# Reshaping a minibinder for a bacterial nucleotidyltransferase domain-containing protein

The starting design is an 83-residue minibinder whose first and third helices lie against a bacterial nucleotidyltransferase domain-containing protein. Every structure and outcome here comes from computation, and none from experiment.

Target sequence: MGDRATLDKLTTTLRRYLASQSDVVAGYIFGSMAQGQAKPGGDLDVAVLLSDDLDGEARFMRRLRLGAEVEGVVGRRTDLVVLNDAPPLLQHHVLKYGRLVFERDRRARVEFEVRVGKVYADLKPMYDFHTRDLLKKIKEVGLGARRRRHSRSAEIPR

Starting design: SLLSLLIPLIPLMEFLVNVLEFIAAKDKSKKAEKAKETIKKYVKELKEIKKSGEVSEEKIKEYMIKIADDVEFVEEKKEEIFN

Predicted starting complex, target first:
């Protein structure tokens, strides 16, 4: 069930559940369902931003409980992401293409979004720097065409 | 030494794991998932080699080739990743 009425019902159910969880700062739906590409009975991708009061071990345990409880209340397989611990590219993707469905603390959410934006802005320059350096190192050690030629030439008389 | 060239590349390899994980999830890409699994395994191996200090020249070349291949794959999708 991937139509608009199904998404609205899932969103309402999810919002009510997240509202009952005091350590949830904000909640999102992302992935195919948020982009209007959901298939009937498909998985629900959920992201949550948790309070900064939780340490990393506490957040790990919380993710497990939240994932199971969300799946139970929405009645559908659910992948749950804790944004606090997600890789920067996934954080950015959720914030840019996801749908905000619950917000407890707008200031905390906006501050998180700003931090993600700063990190994201640096990712491409950092990647470009390291990949350029890598390409130089590969050329210095001669790994490309010479490696392949030497492997085959050692077996074939000239 | 060739090992000394590889050890500084561990952060790039860890970044590649995260990028490939993102691509695999976003595009439902089996190719990206397989690429991620292999480079993740190689990161683990390199961290052990860092402790032991022992590795063959052939194995070092294998790691460099894998890193280069994954960078090329990411370059093909650079617009999707950084937009």

Along binder helix 1, Leu9 and Leu12 rest on target Leu134, Phe15 meets target Leu123, Met126 and Tyr127, and Phe22 covers target Leu89, Leu90 and His93. On helix 3, binder Met64 reaches target Ile138 and Leu143, while binder Phe82 lies against target Leu123, Lys124 and Tyr127. Each variant is made from, and compared with, the current lead, the best design up to that point.

## 1. What does K78M do near the end of helix 3?

K78M is far superior by the score and becomes the current lead. Binder Lys78 forms a salt bridge with target Asp128 but also sits near the like charge of target Lys124. Methionine, long and uncharged, instead lies against target Tyr127 and Leu135. Trading repulsion for hydrophobic packing probably helps, though the whole pose also shifts: binder Leu12 gains target Leu135, for example, while binder Val19 loses target Leu89.

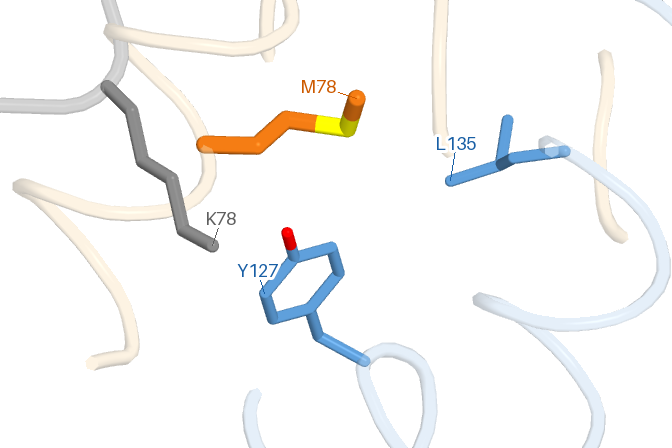
K78M beside target Tyr127 and Leu135, with the old binder laid onto the new pose, the old side chain gray, the new one orange and target residues blue. Dashes in these pictures mark polar contacts in a single prediction; the text goes by what most predictions agree on, which may be fewer bonds.

## 2. How do K61E and N83G fare together?

The pair is expected to help, and both mutations enter the current lead. In the shifted pose, binder Lys61 touches target Val141 but lies near positively charged Arg148. Glutamate turns that repulsion into a salt bridge. At the binder's tip, Asn83 has no steady contact, and glycine only grazes target Lys124 and Tyr127, while neighboring Phe82 gains a backbone hydrogen bond to Lys124. The charge reversal is an appealing explanation, but neither mutation is tested alone.

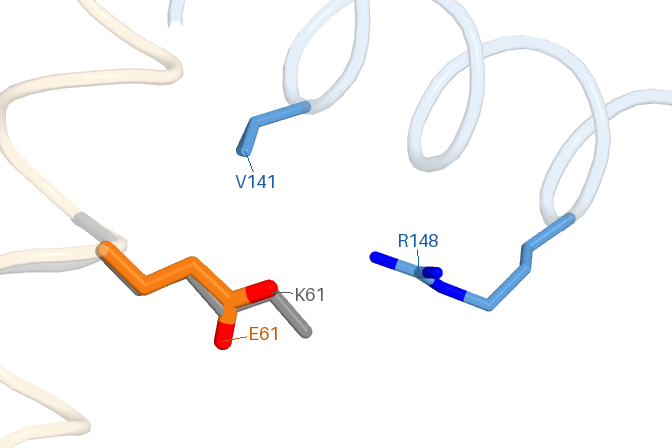
K61E with target Val141 and Arg148.

## 3. What happens with I39L in helix 2?

I39L is expected to hurt badly and is discarded. Binder Ile39 has no steady contact with the target, yet the variant cannot be placed with confidence. Interface contacts do not explain this; the different branching may disturb the binder's own packing.

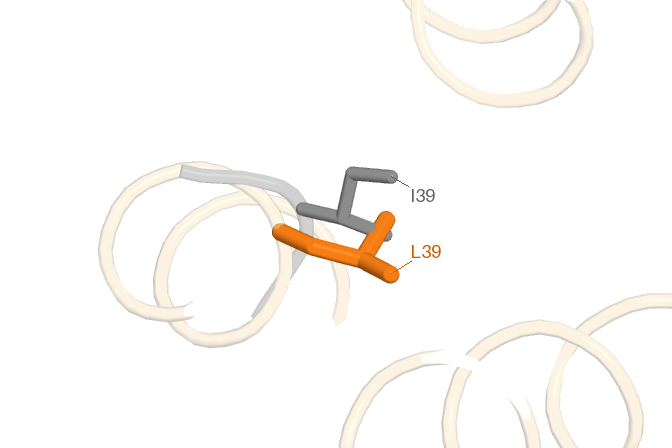
I39L, with no target residue near enough to draw.

## 4. What follows from shortening an acid with E75D?

By the score, E75D is far inferior, so glutamate stays. Binder Glu75 both leans against target Lys139 and forms a salt bridge with it. Aspartate keeps only the bridge. Elsewhere a salt bridge appears between binder Lys28 and target Asp45, but binder Ala25, Lys26 and Ala68 lose target Pro87, Leu90 and Ile138, respectively. The shorter acid may preserve its charge pairing at the expense of the wider fit.

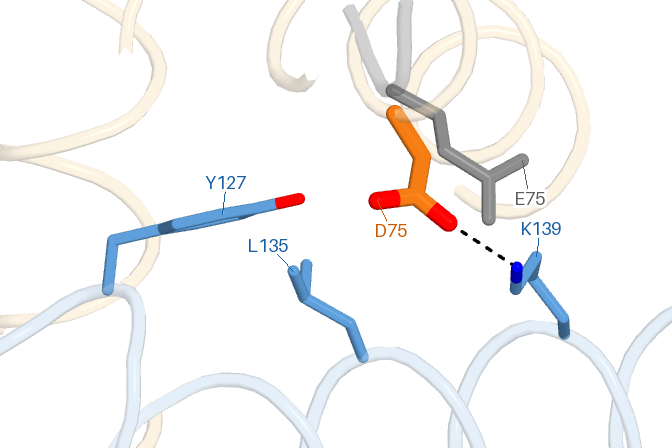
E75D with target Tyr127, Leu135 and Lys139.

## 5. How does I65L play out in helix 3?

This mutation is expected to hurt considerably and is dropped. Binder Ile65 sits against target Val141 and Ala145, and leucine reaches the same residues. The contacts leave the result unexplained, although two isomers can fill the same space quite differently.

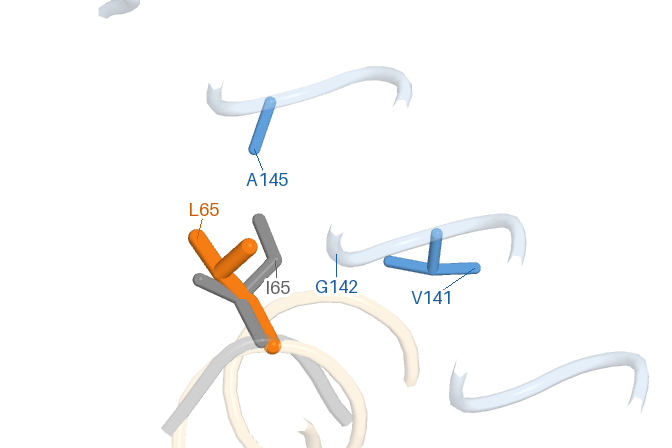
I65L with target Val141, Gly142 and Ala145.

## 6. What comes of trimming a side chain with M64A?

The score marks M64A as far inferior, and the current lead stands. Binder Met64 spans target Lys137, Ile138 and Val141. With alanine, no reliable pose emerges. A lone methyl group probably cannot reach across this stretch of target helix.

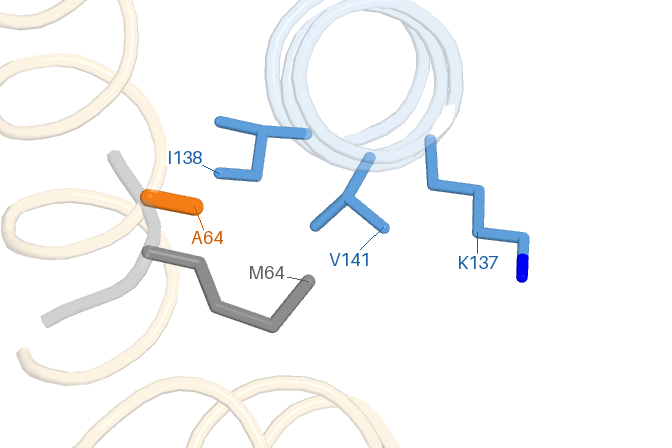
M64A with target Lys137, Ile138 and Val141.

## 7. What is the effect of E21I in helix 1?

E21I is expected to hurt a great deal and is set aside. Binder Glu21 rests on Pro87 in a target loop. Isoleucine might seem a natural partner for a proline ring, but the variant's placement is uncertain. Its branching near the backbone, or the loss of charge, may be responsible.

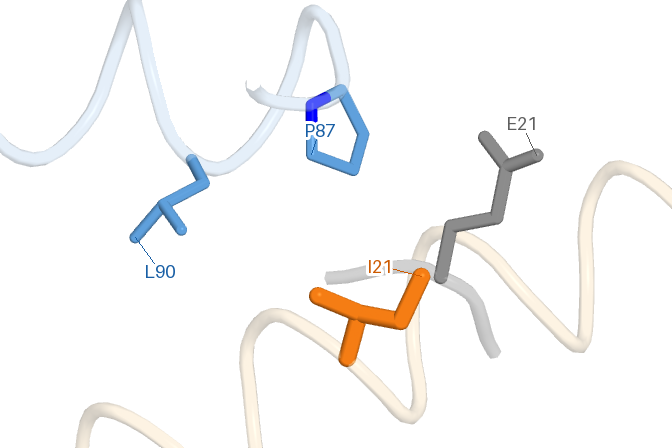
E21I with target Pro87 and Leu90.

## 8. What does P8N change early in helix 1?

The variant is far inferior by the score, so proline remains. Binder Pro8 sits against target Leu134. Asparagine makes only glancing contact, and binder Leu5 loses Leu134 too. A polar amide is a poor match for leucine, and proline's rigid ring may also shape this end of the helix.

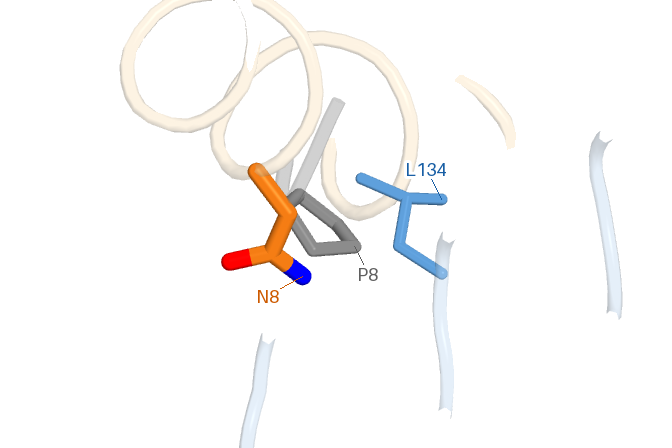
P8N with target Leu134.

## 9. How does the binder respond to V19W?

V19W is expected to hurt severely and is not kept. Binder Val19 only brushes target Leu89, and with tryptophan there is no dependable pose. The large ring may crowd the interface or the binder itself, since a light contact need not mean spare room.

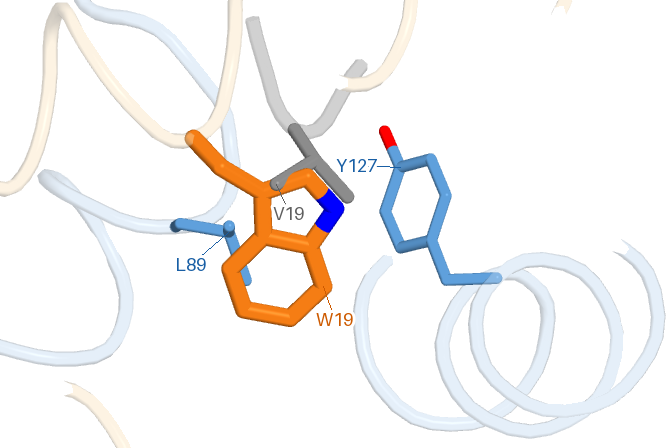
V19W with target Leu89 and Tyr127.

## 10. What does M64L bring to helix 3?

M64L proves far inferior by the score, and methionine stays. Leucine keeps target Ile138 and Val141 but misses Lys137. Binder Glu61 gains a salt bridge to target Arg149, while binder Ile65 and Ala68 lose target Val141 and Ile138, respectively. Together with the alanine variant, this suggests that methionine's reach and flexibility matter here.

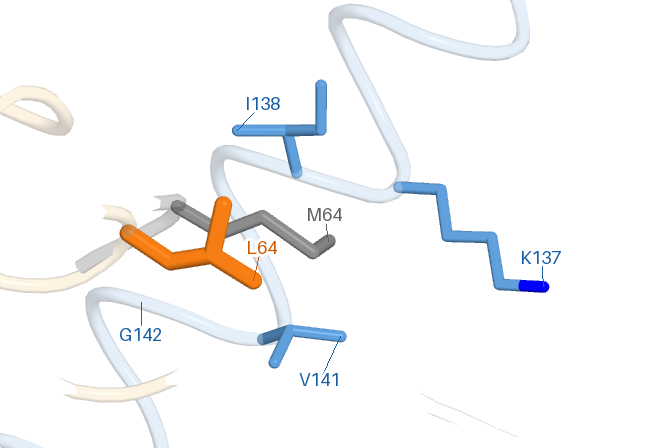
M64L with target Lys137, Ile138, Val141 and Gly142.

## 11. What do L9F and M78N do in combination?

Together they are expected to hurt greatly, and neither is carried forward. Binder Leu9 skims target Leu134 and Ile138, while binder Met78 lies on target Tyr127 and Leu135. The variant has no trustworthy pose. Phenylalanine may crowd its surroundings, and short, polar asparagine may forfeit methionine's packing, but their effects cannot be separated.

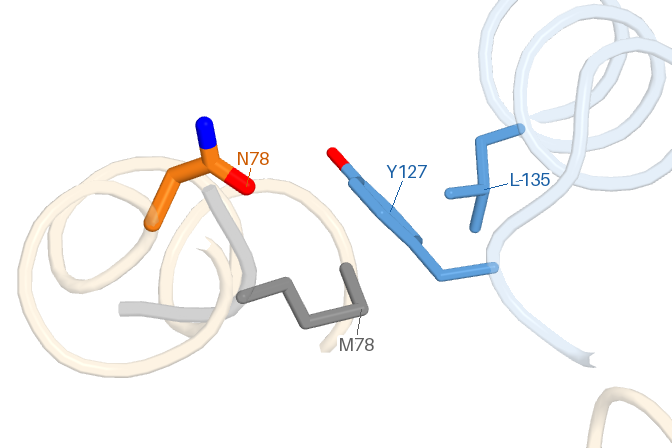
M78N with target Tyr127 and Leu135, the variant laid onto the earlier design's pose.

## 12. What about reversing a charge with K31E?

The score finds K31E far inferior, leaving the current lead unchanged. Binder Lys31, in helix 2, makes no steady target contact, yet the variant cannot be positioned reliably. The contacts offer no explanation; altered charge interactions within the binder are one possibility.

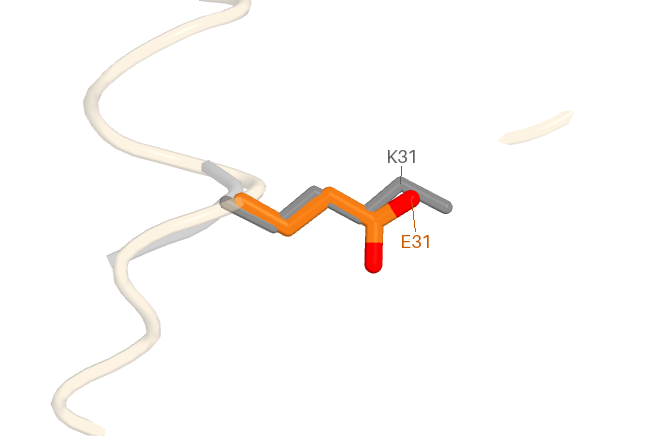
K31E laid onto the earlier design's pose, with no target residue near enough to draw.

## 13. How does N18H fare in helix 1?

N18H is superior by the score and joins the current lead. Binder Asn18 touches target Leu123, and so does histidine, so no new partner accounts for the gain. The flat imidazole ring may cover the leucine better while remaining polar.

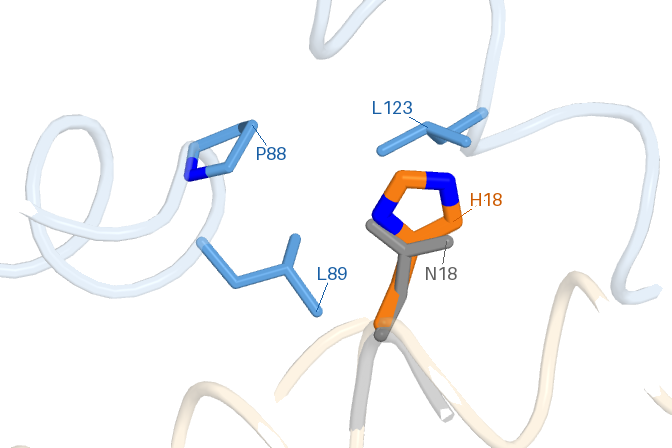
N18H with target Pro88, Leu89 and Leu123.

## 14. What results from pairing P8R with F22Y?

This variant is far inferior by the score, and both mutations are dropped. Arginine at binder position 8 gives up proline's contact with target Leu134, which binder Leu5 also loses. Tyrosine at binder position 22 keeps phenylalanine's contacts with target Leu89, Leu90 and His93 and adds a hydrogen bond to His93. The losses at Leu134 echo P8N and cast suspicion on P8R, but the effect of F22Y alone is unknown.

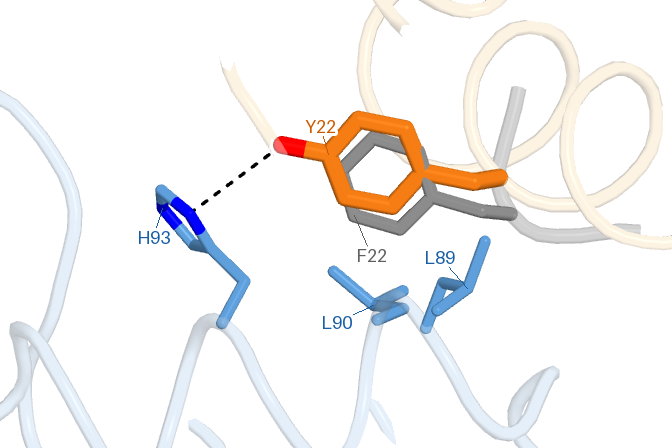
F22Y with target Leu89, Leu90 and His93.

## 15. What happens when M78L swaps one hydrophobic residue for another?

M78L is expected to hurt substantially, so methionine is retained. Binder Met78 touches both target Tyr127 and Leu135, whereas leucine reaches only Tyr127. Farther away, binder Leu5, Ile65 and Ala68 lose target Leu134, Val141 and Ile138, respectively. Given the lysine and asparagine variants as well, this position seems to need both length and an uncharged, nonpolar tip.

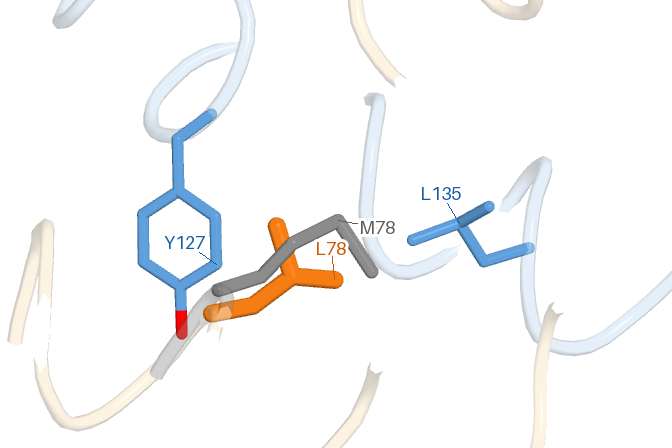
M78L with target Tyr127 and Leu135.

## 16. What does removing one carbon with I67V do?

By the score, I67V is far inferior and goes no further. Binder Ile67 rests against target Ile138, and the valine variant has no convincing pose. The missing carbon may support that contact, the binder's own core, or both.

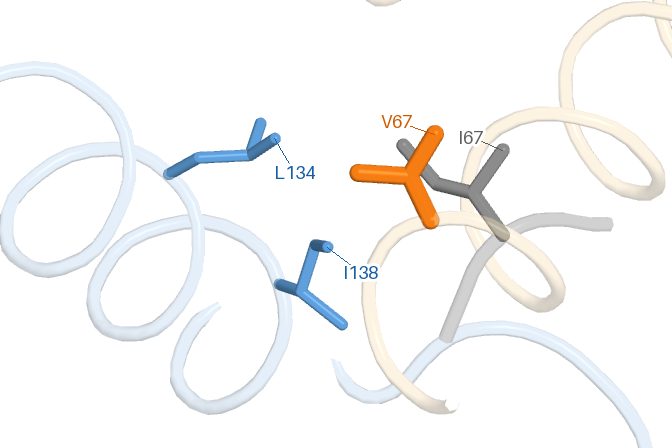
I67V with target Leu134 and Ile138.

## 17. How does P8S turn out?

P8S is expected to hurt markedly, and the current lead holds. Binder Pro8 touches target Leu134, but with serine the complex is not confidently modelled. Every variant with a polar replacement here fares poorly, which suggests that proline's nonpolar ring or its backbone constraint matters.

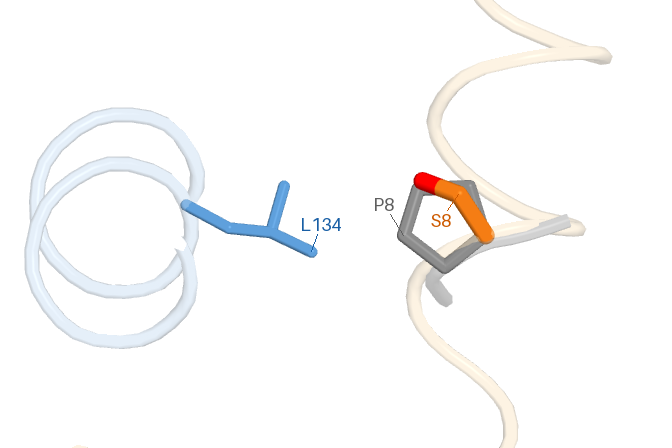
P8S with target Leu134, the variant laid onto the earlier design's pose.

## The resulting design

The best design carries N18H, K61E, K78M and N83G. It is far superior to the start by the score, and its interface is predicted with confidence.

Final sequence: SLLSLLIPLIPLMEFLVHVLEFIAAKDKSKKAEKAKETIKKYVKELKEIKKSGEVSEEKIEEYMIKIADDVEFVEEKMEEIFG

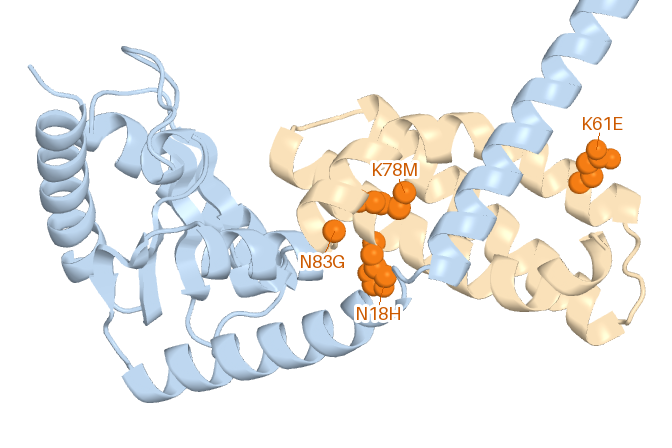
The whole final complex, with the target pale blue, the binder pale orange and side chains that differ from the start as orange spheres.

## What this target wants from a binder

The predictions favor closely fitted nonpolar side chains along the target's helices. Binder Leu5, Pro8 and Leu12 cover target Leu134, and binder Met64, Ile65, Ile67 and Ala68 line the stretch from target Lys137 to Ala145. Long, flexible methionine is preferred at binder positions 64 and 78, the latter bridging target Tyr127 and Leu135.

Rings cover much of the remaining surface: binder Phe15 on target Met126 and Tyr127, His18 on Leu123, Phe22 on Leu89, Leu90 and His93, and Phe82 between Leu89 and Tyr127. The modelled interface also pairs binder acids with target bases: Glu61 with Arg148, Asp69 with Arg146, Glu75 with Lys139 and Glu79 with Arg132. At position 75, glutamate's length is favored as well as its charge.

The predictions argue against positive charge beside target lysines and arginines, polar replacements for binder Pro8, tryptophan at position 19, isoleucine at 21, and shorter side chains at 64, 67, 75 and 78. They also advise caution with mutations that look harmless, including isoleucine-to-leucine swaps and changes in helix 2 away from the target.